Client: The target is 2-hydroxychromene-2-carboxylate isomerase from Actinomycetota: MAATLYFDLGSPYVYLAVERLARFDLGDVRLRPVSLGALFKYTGRSSWGLGPDREGGMAEVERRAAEYGLPPVRWPEGWPGNYLRANRACVAAEEAGRLEPFVTTALRLAFVEGADLGGEEAYLEAARLVGLDPEAVRVRIEEQELKDRLREYTDAAHASGVVGVPTVQVGETLFWGDDRLEAAAAAANSSNKGEN

The starting nanobody, numbered sequentially along its chain, is: QVQLQESGGGLVQAGDSLRLSCTTSGSTFGIYQMGWFRQAPGEEREFGASIFVFGRTIYADSVKGRFTISRDNAKNTVYLQMNSLKAEDTAVYYCAASLPLRIRGSYYFDYWGQGTQVTVSS

Structure prediction before any mutation:
Amino acid sequence: MAATLYFDLGSPYVYLAVERLARFDLGDVRLRPVSLGALFKYTGRSSWGLGPDREGGMAEVERRAAEYGLPPVRWPEGWPGNYLRANRACVAAEEAGRLEPFVTTALRLAFVEGADLGGEEAYLEAARLVGLDPEAVRVRIEEQELKDRLREYTDAAHASGVVGVPTVQVGETLFWGDDRLEAAAAAANSSNKGEN
Amino acid sequence: QVQLQESGGGLVQAGDSLRLSCTTSGSTFGIYQMGWFRQAPGEEREFGASIFVFGRTIYADSVKGRFTISRDNAKNTVYLQMNSLKAEDTAVYYCAASLPLRIRGSYYFDYWGQGTQVTVSS
Repeated sequence: MAATLYFDLGSPYVYLAVERLARFDLGDVRLRPVSLGALFKYTGRSSWGLGPDREGGMAEVERRAAEYGLPPVRWPEGWPGNYLRANRACVAAEEAGRLEPFVTTALRLAFVEGADLGGEEAYLEAARLVGLDPEAVRVRIEEQELKDRLREYTDAAHASGVVGVPTVQVGETLFWGDDRLEAAAAAANSSNKGEN
Repeated sequence: QVQLQESGGGLVQAGDSLRLSCTTSGSTFGIYQMGWFRQAPGEEREFGASIFVFGRTIYADSVKGRFTISRDNAKNTVYLQMNSLKAEDTAVYYCAASLPLRIRGSYYFDYWGQGTQVTVSS
């Protein structure tokens, strides 16, 4: 059964999940960009990075990164910011068949190097690193079709019950959190038995 | 396929300096992370230093303060400046690189050079 991972590039939990995907037998995982800001609005929530839980949340992300054997986290200056353009760059990368390497690269630029994905330098460098033309990406992400596509992705995810990221969907079941990947893999494998 | 070519190894005296270079070629993608590892006779390969595309560096405690990693993205080259060399720095030094395409467990390096010998006599 195919799995879908819903993500927003501004989320450190998305970074943690993406770095661990290969450790689990999830098969081919479809990556689907959404706007976490829109999901917050739809559900009346806000980022813990803007509230009193900021320091505790950052420490927990750092603890998980160490537990997973990832490099020490370096937080982008001004995190959390506005990641709509970076998420639209994911849609452009998807059109070019480069979505997975683009997402991985962008998250590493953000949370290993501390680059600000709210600024074009970071997500255009991710594009260059994966063989995309940065100028073509810059133009494409401002076109109405891409703005509409990200909105459509976000609205469809919300209609399916997605309220946060990362969320892995297997069939009708949702697994919200970077710490739910094992459970998602178990669900995907229990339904991988085809007729043979 | 990415090819890595180390150079600059050799025999030096304790206290000397040496600069290693590694040039990458053959990639259709940019090189995200580059690093130097080393392997002394009879030992496991150990991490020395790495550098990311925007210049973040990571050093092993055993070399911190003595070794400096740098990269020149225009030349696809990474350098390891090794100062105040000690006999225990004697090893084969391997250049490593990762592309943005791959996630491999807790380790991000997909490609490795052939290695260059550094020998520090006491």

Consultant: All structures and outcomes here are computed rather than measured, so real binding may differ.

Client: In the first round, do Phe29Tyr and Phe54Asp leave binding intact?

Consultant: No, they are predicted to impair it. In the template, our best design so far, Phe29 of CDR1 rests against the target's Arg98, Val130 and Gly131. Phe54 of CDR2 covers target Leu109, Glu113, Ala115, Ala122 and Glu125. The variant has no reliable placement. Aspartate beside two glutamates is a plausible cause, but the substitutions come together.

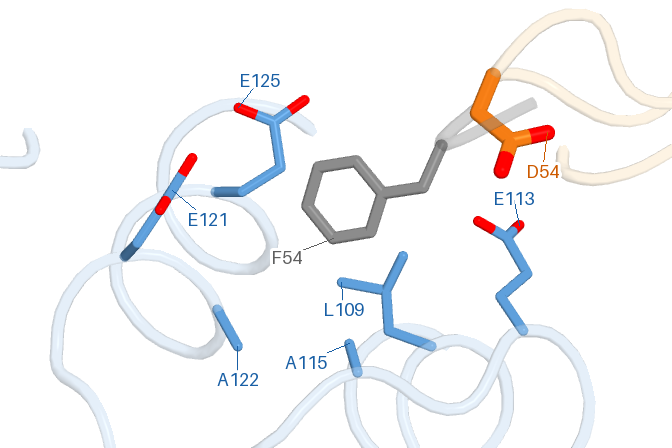
Phe54Asp near target Leu109, Glu113 and Glu125, with the old side chain gray, the new one orange and target residues blue. In every panel, a dashed line is a polar contact in that particular model; a bond that most other predictions lack is treated as absent in the text.

Client: Relative to the template, is Pro100Ala a tighter or a looser binder?

Consultant: Looser, by prediction. Pro100 in CDR3 lies against the target's Leu129 and Val130, and with alanine the complex becomes uncertain. Proline probably supplies both a nonpolar surface and a stiffer loop.

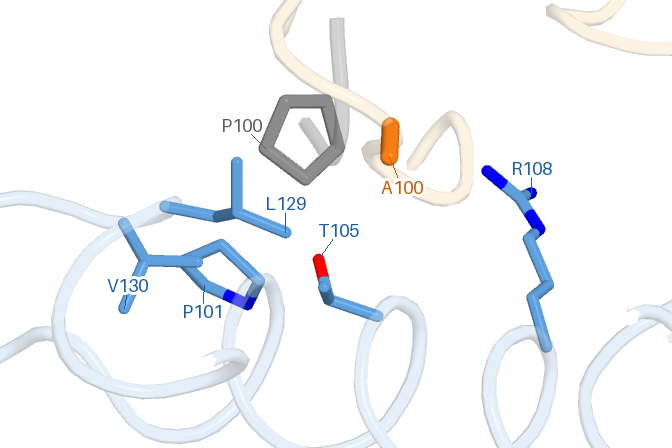
Pro100Ala with target Leu129 and Val130.

Client: If we introduce Phe52Trp and Pro100Glu, should we expect improvement?

Consultant: No, expect a decline. Phe52 in CDR2 meets target Val112 and Glu113, and the variant finds no convincing fit. Tryptophan may be too bulky, or glutamate may suit the nonpolar Leu129 and Val130 patch poorly.

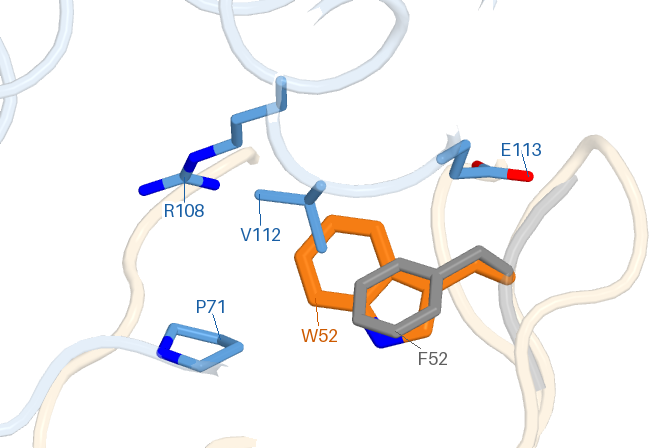
Phe52Trp with target Pro71, Val112 and Glu113.

Client: Does binding survive Phe29Val with Leu99Asn?

Consultant: Yes, predicted binding is essentially untouched. Val29 gives up the ring's contacts, and CDR3 position 99 has no lasting contact either way. The binder loses Gly30's hydrogen bond to target Leu129, Tyr32's contact with Arg108 and Phe54's with Ala122. In exchange, its Ile31, Phe52 and Leu101 reach target Leu129, Pro71 and Val130, respectively. The ring at 29 looks dispensable, but the template stays.

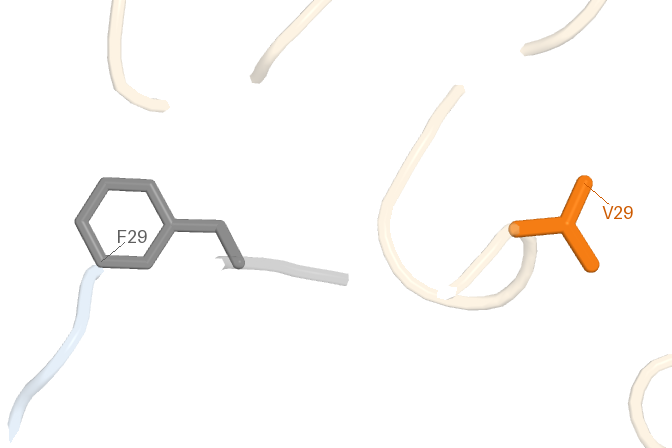
Phe29Val, with the old binder laid onto the new pose and no target residue close enough to draw.

Client: Is the Val53Ala and Arg56Ser variant tighter or looser?

Consultant: Looser in the prediction, with no dependable pose. Both sit in CDR2. Val53 touches target Leu129, while Arg56 lies along target Arg74 and Val112 and hydrogen-bonds to the backbone of Pro72 and Val112. Shorter side chains probably cannot reach these partners, though I cannot say which loss matters more.

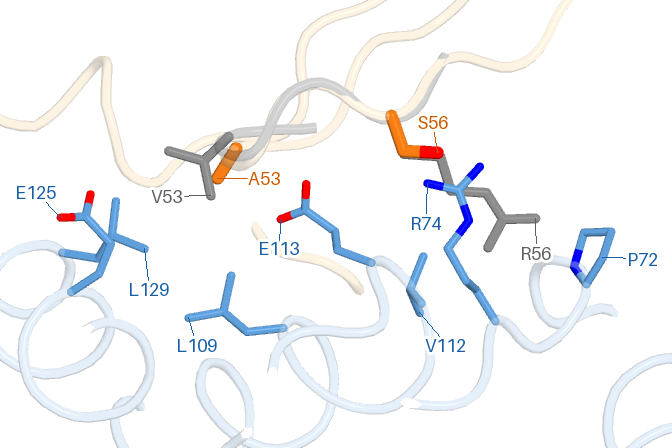
Val53Ala and Arg56Ser laid onto the template's pose, with target Pro72, Arg74, Val112 and Leu129.

Client: Should we expect a gain from Phe54Arg with Arg56Leu?

Consultant: No, a decline is expected, and the binder's position is unresolved. Arg54 might complement the target's glutamates, but it puts a charge by Leu109. Leu56 removes a positive charge near target Arg74, but its side chain cannot form hydrogen bonds. Either could be responsible.

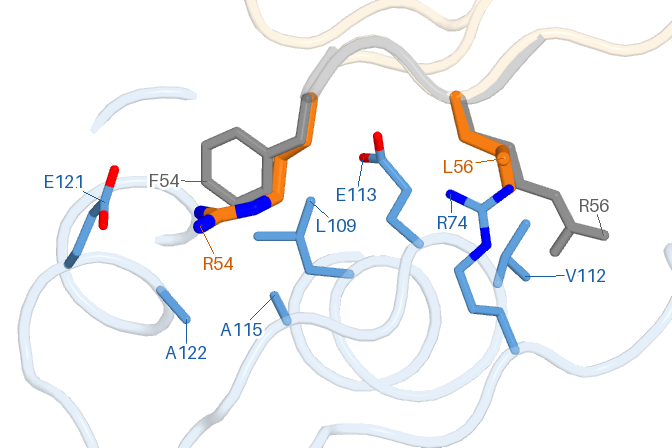
Phe54Arg and Arg56Leu laid onto the template's pose, with target Arg74, Leu109, Val112 and Glu113.

Client: Do Phe54Leu and Arg102Gly leave binding intact?

Consultant: Yes, and they are predicted to improve it, so both enter the template. Leu54 keeps contact with target Leu109 and Glu113, including its backbone hydrogen bond to Glu113. In CDR3, Arg102 only grazes target Arg108, whereas Gly102 brushes Glu100, Pro101 and Thr104.

The pose shifts. Binder Ile31, Gln33 and Phe52 gain target Leu129, Arg108 and Pro71, respectively, while Phe29 leaves Arg98 and Val130, and Gly30 loses its hydrogen bond. Leucine may be sufficient at 54, and glycine may relieve repulsion between arginines, but neither earns separate credit.

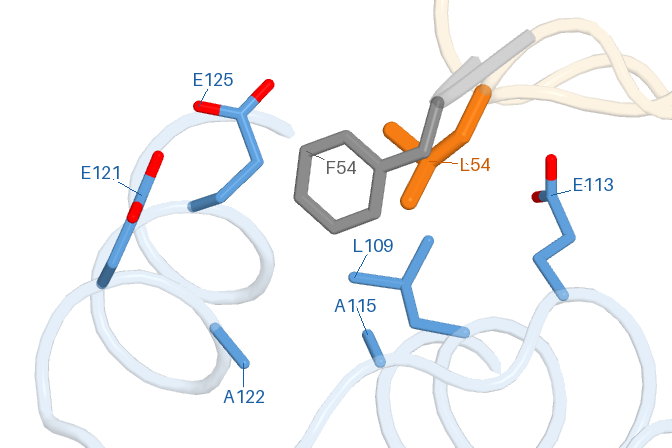
Phe54Leu with target Leu109, Glu113, Ala115 and Glu125.

Client: Against that new template, is Met34Val with Ser106Ile tighter or looser?

Consultant: Much tighter, as modelled, and both are carried forward. In CDR3, Ser106 scarcely reaches target Ala22, but Ile106 nestles against Pro71, Arg108 and Val112. Position 34 in CDR1 has no persistent contact before or after.

The pose moves again, dropping the previous round's gains at binder Ile31, Gln33 and Phe52. Phe29 regains target Val130, Gly30 its bond to Leu129, and Tyr32 meets Arg108. Burying isoleucine on a largely nonpolar patch is the likely explanation, although Val34 could help by shaping the nanobody.

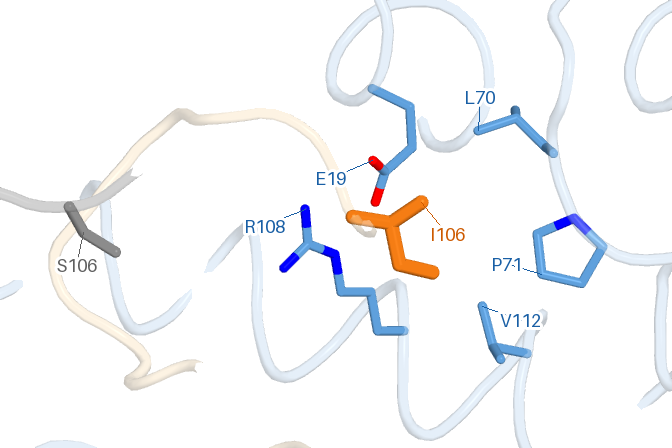
Ser106Ile with target Pro71, Arg108 and Val112, with the old binder laid onto the new pose.

Client: Would Leu54Asp with Ile103Arg improve the binder?

Consultant: No, expect a steep decline, with no trustworthy arrangement. Leu54 sits on target Leu109 and Glu113, and Ile103 in CDR3 on target Leu21 and Glu100. Both substitutions bring a charge beside a leucine, which may be costly even though arginine could pair with Glu100.

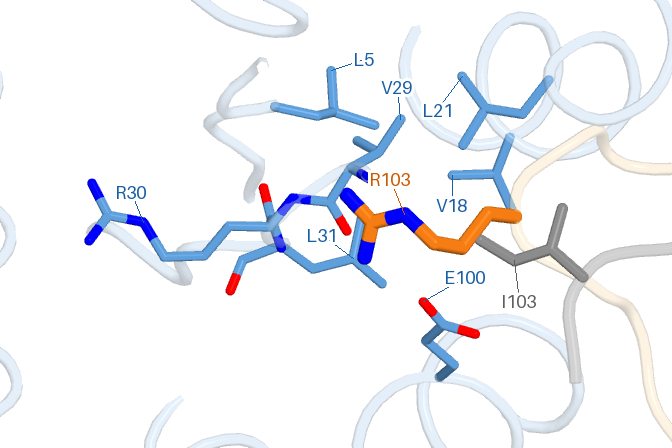
Ile103Arg laid onto the template's pose, with target Val18, Leu21 and Glu100.

Client: Does Gly105Pro preserve binding?

Consultant: Yes, it is essentially unchanged in the prediction. Gly105 in CDR3 skims target Glu19 and Arg108. Proline settles against target Ala22, but the neighboring Ile106 loses Val112. The gain and loss may cancel, and the template keeps glycine.

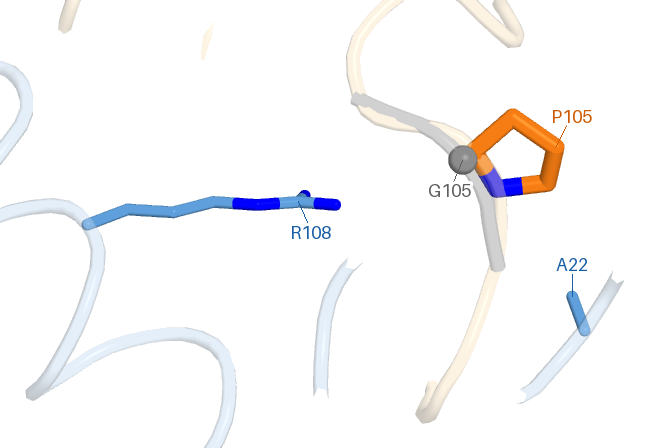
Gly105Pro with target Ala22 and Arg108.

Client: Is Arg56Asp with Gly102Trp tighter or looser?

Consultant: Far looser, by prediction, and no clear binding mode emerges. Aspartate might seem a good partner for target Arg74, but it lacks Arg56's reach to the Pro72 and Val112 backbone and brings negative charge near Glu113. Tryptophan may also crowd target Glu100, Pro101 and Thr104, so the cause stays ambiguous.

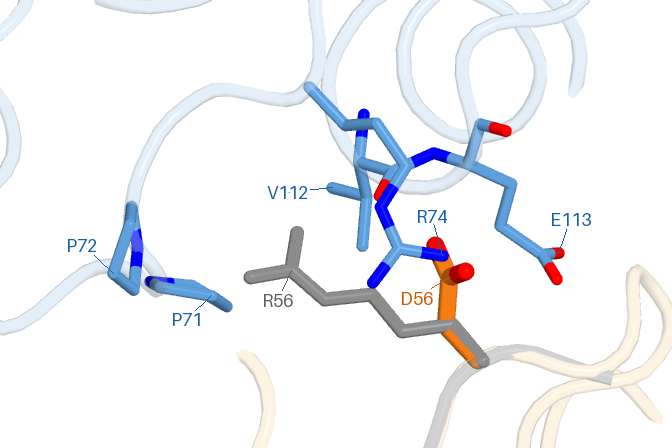
Arg56Asp laid onto the template's pose, with target Pro72, Arg74, Val112 and Glu113.

Client: Should Phe29Tyr with Leu101Ile bring an improvement?

Consultant: No, expect no meaningful change, so the template stands. Tyr29 keeps the contacts with target Arg98, Val130 and Gly131 and adds a hydrogen bond to Arg98. In CDR3, either residue at 101 only brushes target Pro101. An exposed hydrogen bond may gain little over bonding to water. Tolerance of tyrosine here also points toward Asp54 as the first round's problem.

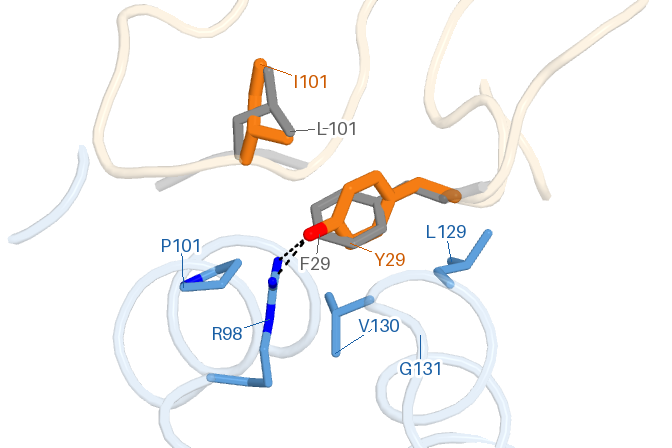
Phe29Tyr and Leu101Ile with target Arg98, Pro101, Val130 and Gly131.

Client: Does Leu54Val leave binding intact?

Consultant: No, it is predicted to weaken it. Valine keeps the contact and backbone hydrogen bond with target Glu113 but no longer reaches Leu109. That suggests this position needs length as well as nonpolar character.

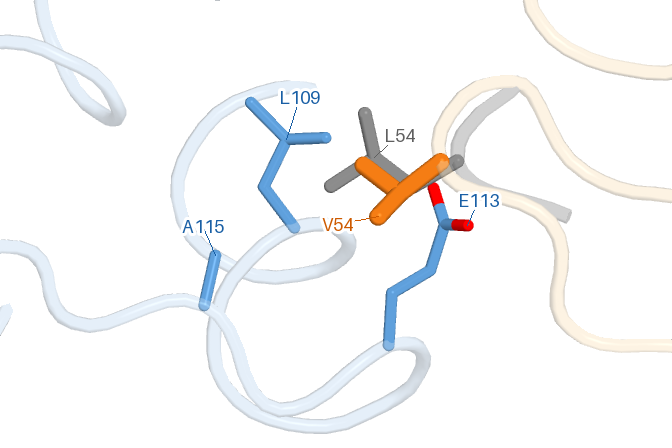
Leu54Val with target Leu109, Glu113 and Ala115.

Client: And is Leu54Asp alone tighter or looser?

Consultant: Much looser in the model, with no settled pose. Aspartate probably gives up the nonpolar contact with target Leu109 and repels Glu113. It is damaging enough by itself that the earlier pairing tells us little about Ile103Arg.

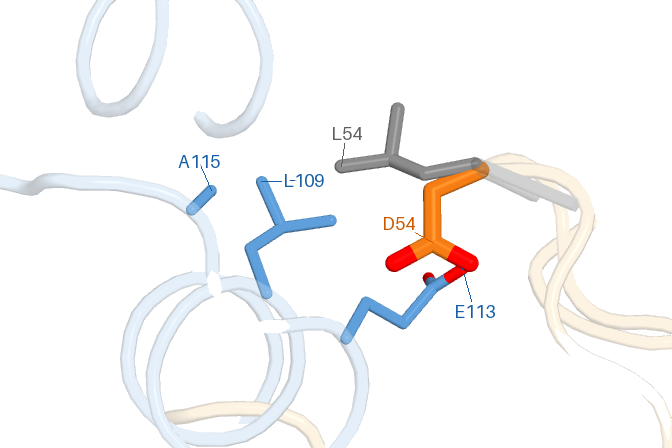
Leu54Asp laid onto the template's pose, with target Leu109, Glu113 and Ala115.

Client: If we introduce Phe29Ser, should the binder improve?

Consultant: Yes, improvement is expected, and it joins the template. The ring's contacts with target Arg98, Val130 and Gly131 give way to a hydrogen bond between Ser29's backbone and target Arg128. Binder Gly30 loses its bond to Leu129. A small polar residue may let CDR1 settle differently, though the contacts alone do not explain the gain.

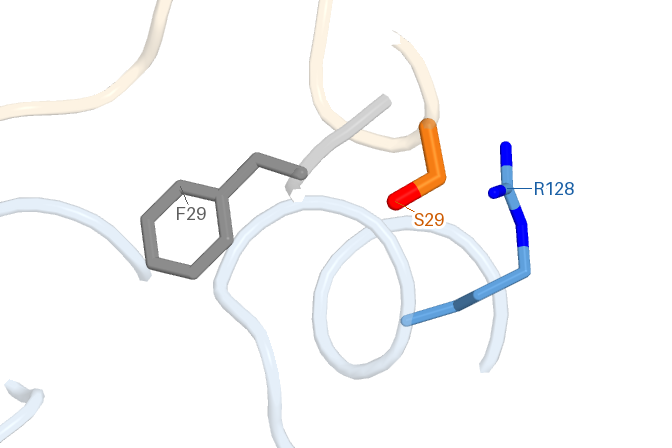
Phe29Ser with target Arg128, with the old binder laid onto the new pose.

Client: Which design is best overall?

Consultant: The one carrying Phe29Ser, Met34Val, Phe54Leu, Arg102Gly and Ser106Ile. It is predicted to bind far better than the start, with a confidently modelled interface: QVQLQESGGGLVQAGDSLRLSCTTSGSTSGIYQVGWFRQAPGEEREFGASIFVLGRTIYADSVKGRFTISRDNAKNTVYLQMNSLKAEDTAVYYCAASLPLGIRGIYYFDYWGQGTQVTVSS

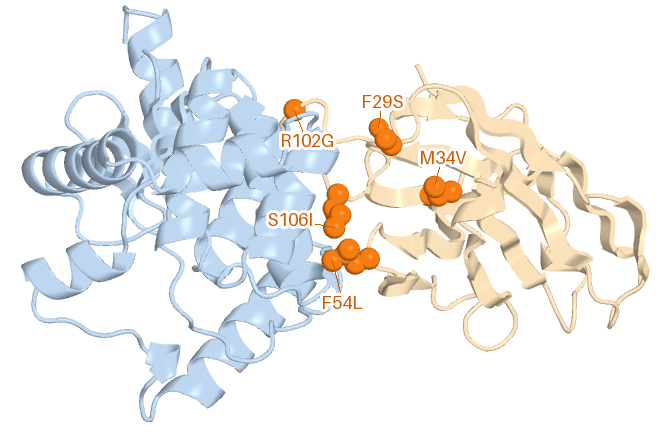
The final complex, with the target pale blue, the binder pale orange and side chains that differ from the start as orange spheres.

Client: What does this target want from a binder?

Consultant: The predictions favor a CDR2 whose backbone, from 53 to 56, hydrogen-bonds to target Glu113. Position 54 needs a nonpolar side chain long enough to reach Leu109, such as leucine. Phe52 and Arg56 flank it against target Val112, and Val53 meets Leu129. Every variant replacing one of those three is predicted worse, though always with a second substitution.

In CDR3, they favor Pro100 against target Val130 and isoleucine at 106 against Pro71, Arg108 and Val112, with Ile103 retained by Leu21. Gly102 and Val34 belong to improved pairs, but their own contributions are unknown. In CDR1, serine is preferred to a ring at 29.

Above all, the predictions argue against aspartate at 54, and also against valine there or alanine at 100. They give no support to replacing Arg56 merely because it sits near the target's Arg74.